# A nanobody against the Aquitalea phage gp6-like head-tail connector protein

Target sequence: MAAILMLDEIKQQCRIEPDQTEEDDLLQQMEAAAVRACEDKIGGPLLHTPRQLVLSRWPLQGFLLLPTPNAFQVDRVEILQQGVMQEWTSWSARAEPESNALYLYCRQAWPLVDQDSDAIRIRYQAGLAASGEGVPEAVRQWLRFRVATYYQYREQFVSGNVANLGTALVDSLLHAYQFQEVVL

Starting nanobody, numbered sequentially: QVQLQESGGGLVQPGGSLTLSCAASGYTFSKYAMGWFRQAPGKENEGVAAILSNGSSTTYADSVKGRFTISRDNAKDTVYLRMNSLKPEDTAIYYCASLELIDGGDFKVKYWGQGTQVTVSS

Modelled complex:
């Protein structure tokens, strides 16, 4: 897995001398844990990652919300017809930047598919950036703060509820990259 | 008895500066992260800035980043918020808070301060 934060940047955040390497593996593990926590809170990947959605049927309405925040491109739609998976191309996709959503639309009507749990496969891309350097600065700041938190408090955890004002302060940096309800 | 006492609020013109202080007593200040929060009239309480216990790392709300600076002096058990380039939308009651780390690396407020009013108007 490509790291989002470089070790030098982590060391600067944690006030560790650049040439001190005794904790490099630990810092990389903490960075990986911070990235996983960030992706869990956003609901999607930070780096551009291919995703697949498998459905047994189309929705009743003429559009389909892809289930990953910050999805940005549909690559391929395949459907099962008469026992054969075939590419289907009479679709369009539309991003809704304000909600961080990507919708798939049929141009005329959804095609008929065989009755199968895997009748529809949609391959799409989701994520915030092609590389760690391209990840938005607010998210990078969140990650740096989380790694520093792990480093400084690694023996000092207390149980508690997740939803509270202290959590909201730090997590406000991630708000722009989560699914949003659309305001009319 | 745990006590967080804010000071330094007041009236200031747009573009002006203020520094808030929060003096802590009754607990081991240096073991806890600290945060500043604010509540504007008719609005929800929002986080402004946080700082880890040794002062090594800080974070800020997007609306104040580049204008506000949080710092702490563990020898004086005090946390500060330096506010520059103040705007009318920064008008609020400002609270300091002691933050307790919970499982997974998130924080909760353990102790609240009393609040200090900051008013930015011409």
């Amino acid at each position: 897995m490509a790291a989002i934060l470089m070790l030098d940047e982590i060391k600067q955040q944690c006030r560790i001398e650049p040439d001190q390497t005794e904790e490099d593996d630990l810092l990389q593990q903490m960075e990986a844990a911070a990235v996983r926590a960030c992706e869990d809170k956003i609901g999607g990947p930070l780096l551009h990652t291919p995703r697949q959605l498998v459905l047994s049927r189309w929705p009743l309405q003429g559009f389909l919300l892809l289930p990953t925040p910050n999805a940005f491109q549909v690559d391929r739609v395949e459907i099962l017809q008469q026992g054969v998976m075939q590419e289907w191309t009479s679709w369009s996709a539309r991003a809704e930047p304000e909600s961080n959503a990507l919708y798939l639309y049929c141009r005329q009507a959804w095609p008929l598919v065989d009755q199968d749990s895997d009748a529809i496969r949609i391959r799409y891309q989701a994520g915030l950036a092609a590389s760690g350097e391209g990840v938005p600065e607010a998210v990078r700041q969140w990650l740096r703060f989380r790694v520093a938190t792990y480093y400084q408090y690694r023996e000092q955890f207390v149980s508690g509820n997740v939803a509270n004002l202290g959590t909201a302060l730090v997590d406000s940096l991630l708000h722009a990259y989560q699914f949003q309800e659309v305001v009319l | 008895q745990v006590q967080l006492q804010e000071s330094g609020g007041g009236l200031v013109q747009p573009g002006g500066s203020l520094t808030l202080s929060c003096a802590a007593s009754g607990y081991t200040f240096s073991k806890y992260a600290m945060g500043w929060f604010r509540q504007a009239p008719g609005k929800e309480n929002e986080g402004v800035a946080a700082i880890l216990s040794n002062g090594s790392s800080t974070t800020y709300a997007d609306s104040v980043k580049g204008r506000f600076t949080i710092s702490r002096d563990n020898a004086k058990d005090t946390v500060y918020l330096r506010m520059n380039s103040l705007k009318p939308e920064d008008t609020a009651i400002y609270y300091c808070a002691s933050l307790e780390l919970i499982d997974g690396g998130d924080f909760k407020v353990k102790y609240w301060g009393q609040g200090t009013q900051v008013t930015v108007s011409s």

All structures and effects described here are model predictions, untested by experiment.

## CDR2 and CDR3 along the target's helices

What does Thr58Leu/Leu101Val do to the nanobody? Thr58 grazes target Gln13 and Phe145. Leu101 rests against target Thr149, Tyr153 and Phe157 and shares a backbone hydrogen bond with target Val158.

Prediction: The pair is predicted to be advantageous and becomes the running best. Val101 keeps the leucine's contacts, suggesting that a shorter hydrophobic side chain suffices. Leu58 gains a backbone hydrogen bond to target Gln141, and binder Phe107 reaches target Val170, although a few contacts elsewhere lapse. Neither mutation can be credited alone.

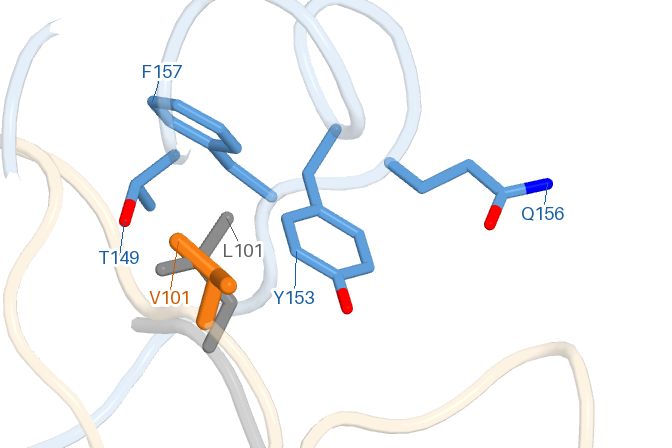
Leu101Val beside target Thr149, Tyr153 and Phe157, with the old side chain gray, the new one orange and target residues blue. Dashes in these pictures mark polar contacts in a single prediction; only those that persist from model to model count as bonds in the text.

How does Leu58Thr/Phe107His/Lys108Glu compare? Leu58 has its bond to target Gln141, and Lys108 skims target Asn164. Phe107 lies against target Phe145, Thr149, Gly166 and Val170, with backbone hydrogen bonds to Asn164 and Thr167.

Prediction: This candidate is expected to be a much weaker binder than the running best, with no reliable placement on the target. Thr58 was workable at the start, so suspicion falls on the polar histidine in a largely hydrophobic site, or on the charge reversal beside it.

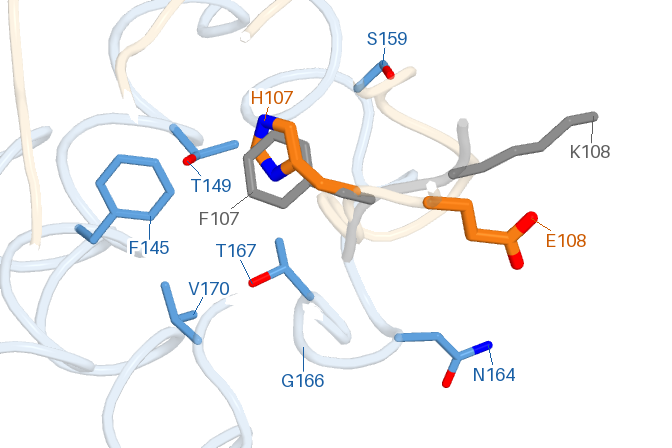
Phe107His/Lys108Glu near target Phe145, Asn164 and Val170.

What follows from Leu52Glu/Asp106Glu? Leu52 nestles among target Phe145, Ala148, Thr149, Gln152 and Tyr153. Asp106 forms salt bridges with target Lys41 and Arg146, touches Thr167 and sits near the like-charged Asp171.

Prediction: The mutations are predicted to be severely damaging, leaving the binding mode uncertain. Burying a carboxylate at 52 is probably costly, and the longer acid at 106 may misalign the salt bridges.

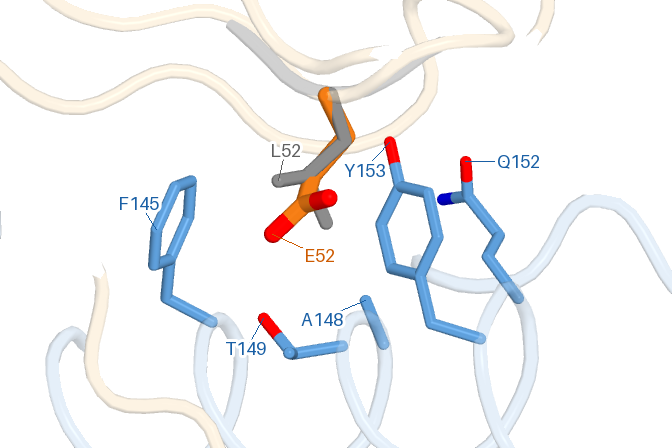
Leu52Glu, overlaid on the earlier pose, among target Phe145, Ala148 and Tyr153.

What about Ser57Arg/Leu99Lys? Ser57 hydrogen-bonds to the backbone of target Gln13, while Leu99 only brushes target Gly166.

Prediction: A far weaker binder is expected, and no convincing complex emerges. Both new side chains are long and positive, and may be hard to accommodate on a face that already carries target Arg15 and Arg146.

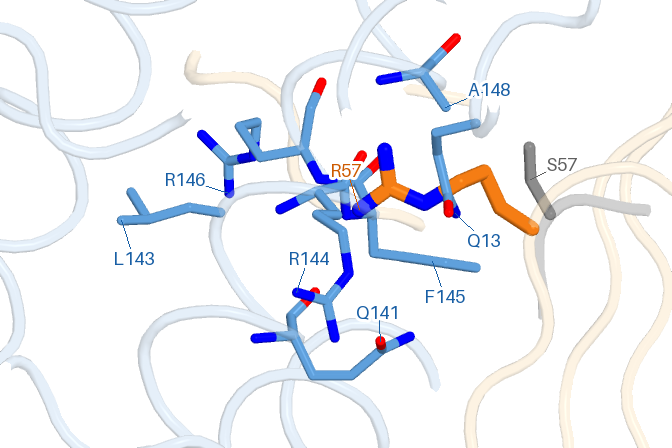
Ser57Arg, overlaid on the earlier pose, near target Gln13, Arg144 and Phe145.

## The CDR3 turn and neighbouring contacts

How does Ile102Tyr/Asp103Tyr/Gly104Asp fare? Ile102 touches target Gly160, and Asp103 pairs backbones with target Val158. The backbone of Gly104 hydrogen-bonds to target Arg146 and Tyr150.

Prediction: This set is predicted to be highly damaging, and its docking is unresolved. Two added rings and a lost glycine could distort a turn that binds mainly through its backbone.

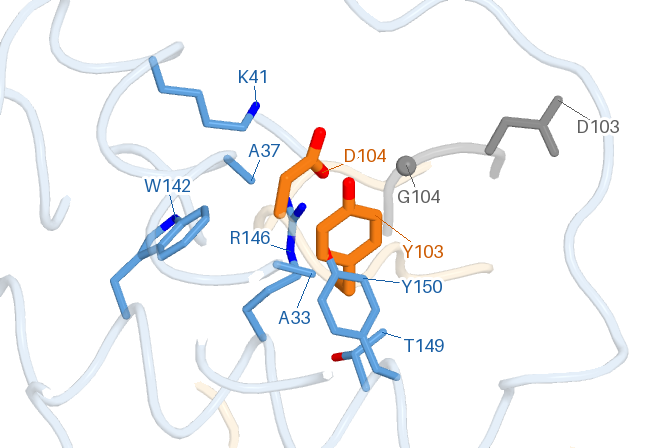
Gly104Asp and Asp103Tyr, overlaid on the earlier pose, near target Lys41, Arg146 and Tyr150.

What is the effect of Thr59Ser/Gly105Asn? Thr59 leans on target Phe145, and the backbone of Gly105 hydrogen-bonds to target Arg146.

Prediction: The candidate is expected to bind much more weakly, with no dependable orientation. Serine gives up a methyl group beside the aromatic ring, while asparagine may strain the turn. Either could be responsible.

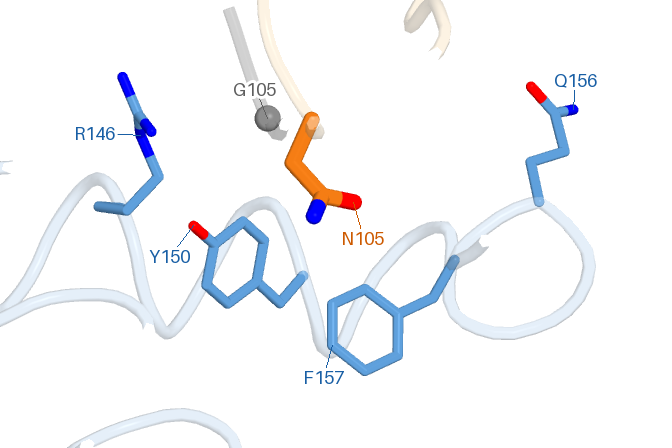
Gly105Asn near target Arg146, Tyr150 and Phe157.

Where does Ser57Thr/Ile102Gly leave the design? Ser57 bonds to the backbone of target Gln13, and Ile102 covers target Gly160.

Prediction: These mutations are predicted to be very damaging, and the nanobody cannot be placed with confidence. Glycine removes a hydrophobic contact and probably loosens CDR3, while threonine's branch might crowd position 57.

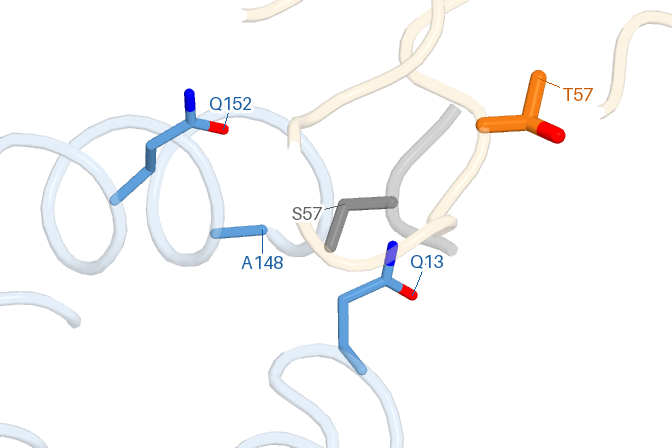
Ser57Thr near target Gln13, Ala148 and Gln152.

What happens with Ser53Phe/Val101Ile? Ser53 hydrogen-bonds to target Gln152 and Tyr153 through both backbone and side chain. Val101 meets target Thr149, Tyr153 and Phe157 and pairs with the Val158 backbone.

Prediction: A much weaker binder is expected, without a trustworthy pose. Since both leucine and valine fit at 101, the likelier cause is replacing Ser53's hydroxyl with a bulky ring, though the two are not separated.

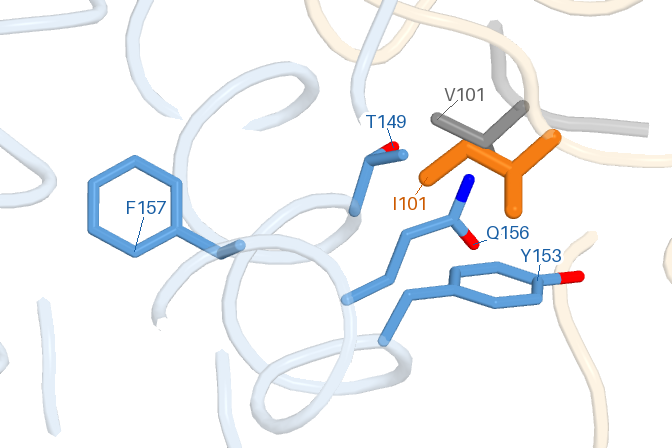
Val101Ile beside target Thr149, Tyr153 and Phe157.

How does the interface respond to Leu52Ile/Ile102Asp/Asp103Leu? Leu52 fills the site between target Phe145 and Tyr153, while Ile102 and Asp103 contact target Gly160 and Val158, respectively.

Prediction: The combination is predicted to be strongly damaging and yields no credible docking. Isoleucine branches closer to the backbone than leucine and may fit poorly. Exchanging the hydrophobic and acidic positions in CDR3 could matter as much.

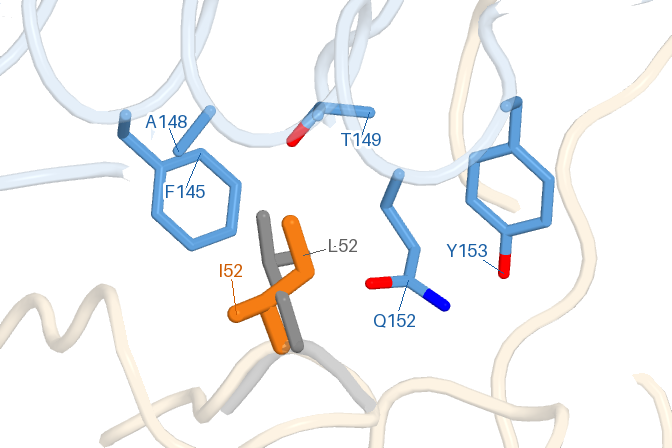
Leu52Ile among target Phe145, Thr149 and Tyr153.

What does Phe107Asn/Val109Leu bring? Phe107 spans target Phe145, Thr149, Gly166 and Val170, and Val109 lightly contacts target Asn164 and Gly166.

Prediction: The expected result is a far weaker binder whose position is undetermined. As with histidine, a smaller, more polar residue at 107 probably cannot replace the phenyl ring, although a second mutation again clouds the inference.

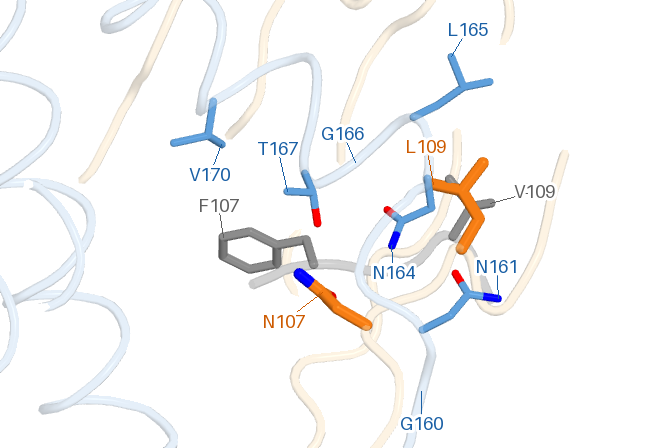
Phe107Asn/Val109Leu, overlaid on the earlier pose, near target Asn164, Gly166 and Val170.

## CDR2 around target Phe145 and Gln152

What comes of Ala50Leu/Thr59Val? Ala50 just reaches target Phe145 and Leu169, and Thr59 rests on Phe145.

Prediction: This pair is predicted to be highly advantageous and becomes the running best. Leu50 contacts target Phe145 and Gly166, while Val59 meets Phe145, Leu169, Val170 and Leu173. Binder Ser57 also settles against Phe145, and binder Ser53 trades a hydrogen bond to target Gln152 for contact with Tyr153. A larger side chain at 50 and a methyl replacing the hydroxyl at 59 probably cover this hydrophobic patch more fully.

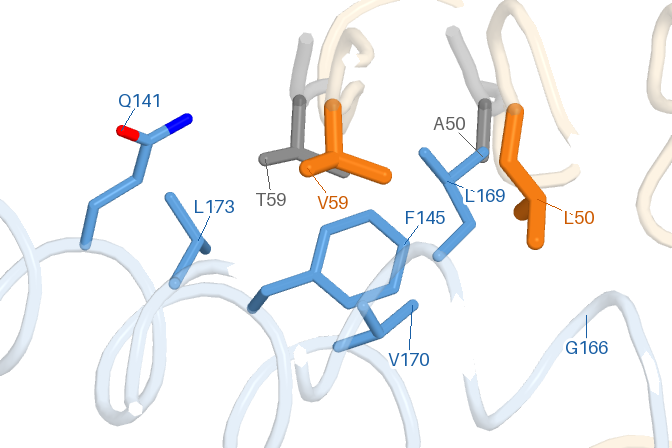
Ala50Leu/Thr59Val against target Phe145, Leu169, Val170 and Leu173.

How does Asn54Asp/Ser56Gly/Asp103Glu measure up? Asn54 touches and hydrogen-bonds to target Arg15 and Gln152. Ser56 grazes target Gln13 and Arg15, and Asp103 pairs with the backbone of target Val158.

Prediction: A stronger binder is expected, and all three mutations join the running best. Asp54 keeps the hydrogen bonds but lies less closely against Arg15, while Gly56 and Glu103 repeat their predecessors' contacts. An acid near Arg15 may help, but no salt bridge appears, and the contacts do not explain the gain.

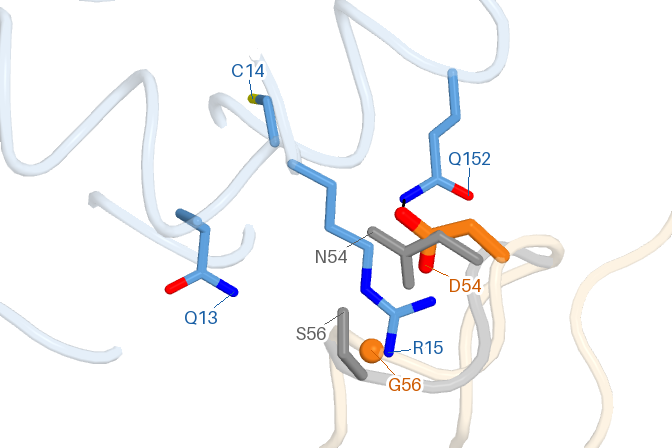
Asn54Asp/Ser56Gly near target Gln13, Arg15 and Gln152.

What does Lys31Arg/Leu52Ala change? Lys31 skims target Tyr153 and Gln156, while Leu52 sits among target Phe145, Ala148, Thr149, Gln152 and Tyr153.

Prediction: The pair is predicted to be severely damaging, with no well-defined complex. The mutation at 31 is conservative and peripheral, so a cavity left by alanine at 52 is the more plausible cause.

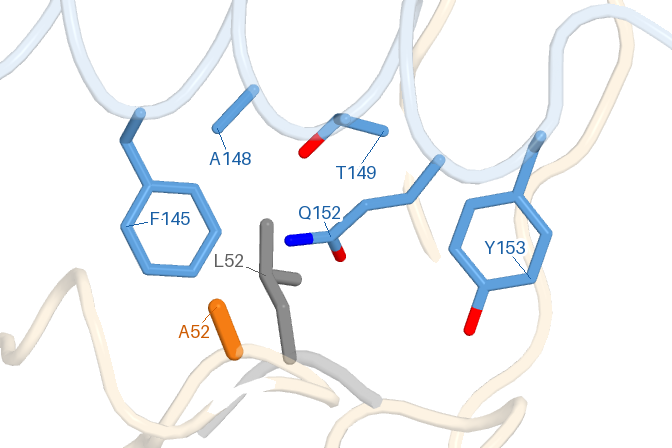
Leu52Ala among target Phe145, Ala148 and Tyr153.

## Contacts around target Arg146 and Tyr153

What results from Gly104Trp/Gly105Glu? Gly104 makes backbone hydrogen bonds to target Arg146 and Tyr150. Gly105 now only brushes those residues, along with target Thr149 and Phe157.

Prediction: This candidate is expected to be a much weaker binder, although it still docks. Trp104 lies against target Tyr150, Arg154 and Phe157, and Glu105 touches Arg146 and bonds to it through the backbone. However, the Gly104 hydrogen bonds vanish, binder Val101 loses target Phe157 and Val158, and binder Asp106 loses its salt bridge to target Lys41. The added bulk seems to displace the loop.

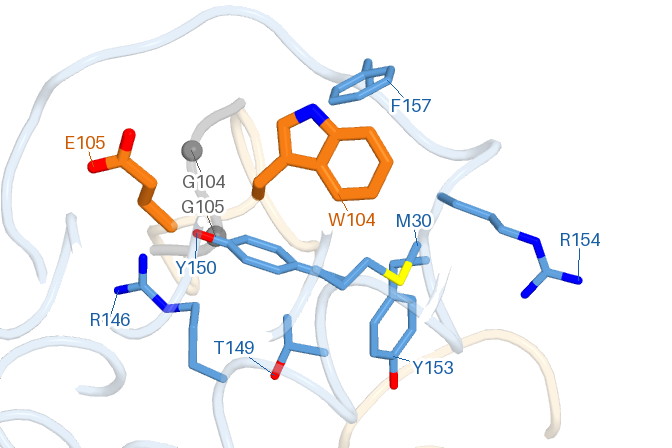
Gly104Trp/Gly105Glu near target Arg146, Tyr150, Arg154 and Phe157.

How does Leu52Lys/Asp54Asn/Asp106Ser perform? Leu52 occupies its site beside target Phe145, Asp54 bonds to target Arg15 and Gln152, and Asp106 bridges target Lys41 and Arg146.

Prediction: The trio is predicted to be very damaging, and no pose is convincing. Asn54 was compatible with docking earlier, so a buried charge at 52 and the removal of the salt bridges at 106 are the likelier causes.

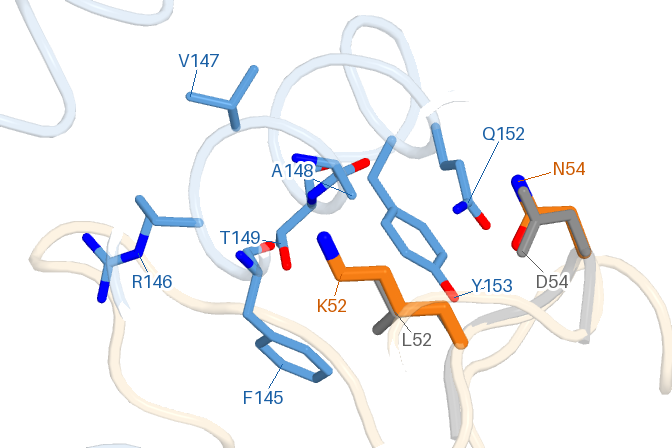
Leu52Lys and Asp54Asn, overlaid on the earlier pose, near target Phe145, Gln152 and Tyr153.

What does Tyr32Phe/Ala33Met do in CDR1? Tyr32 lightly touches target Tyr153, and the backbone of Ala33 hydrogen-bonds to it.

Prediction: A weaker binder is expected, so the running best stands. Both contacts persist. Binder Leu52 loses target Thr149, but binder Leu50, Ser53 and Phe107 gain contacts, so the interface offers no clear explanation.

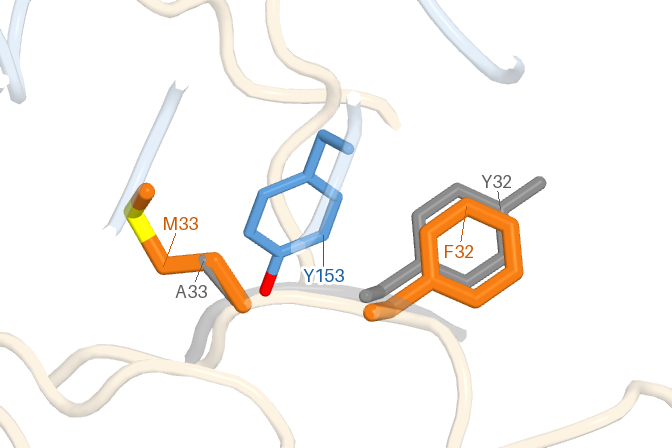
Tyr32Phe/Ala33Met beside target Tyr153.

## What this target wants from a binder

The best design overall carries Ala50Leu/Asn54Asp/Ser56Gly/Thr58Leu/Thr59Val/Leu101Val/Asp103Glu. It is expected to be a much stronger binder than the starting nanobody, and its interface is modelled with confidence.

Final sequence: QVQLQESGGGLVQPGGSLTLSCAASGYTFSKYAMGWFRQAPGKENEGVALILSDGGSLVYADSVKGRFTISRDNAKDTVYLRMNSLKPEDTAIYYCASLEVIEGGDFKVKYWGQGTQVTVSS

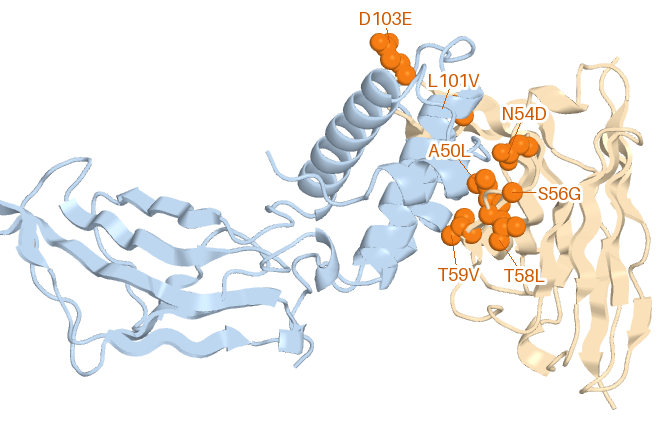
The final complex, with the target pale blue, the binder pale orange and side chains that differ from the start as orange spheres.

The predictions favor hydrophobic cover around target Phe145, supplied by binder Leu50, Leu52, Val59 and Phe107, with Val59 extending to target Leu169 and Leu173. Binder Val101 suits the neighbouring site at target Tyr153 and Phe157, and framework Phe37 and Trp112 cover target Leu165.

Around this core, they favor small polar residues at binder positions 53, 54 and 57, facing target Tyr153, Gln152 and Gln13. In CDR3, they favor backbone pairing from 101 and 103 to target Val158, isoleucine at 102, glycines at 104 and 105, and Asp106 against target Lys41 and Arg146.

They disfavor charge or altered shape at 52, polar replacements at 107 and bulk in the glycine turn. Every candidate combines mutations, so these preferences for individual positions remain inferences.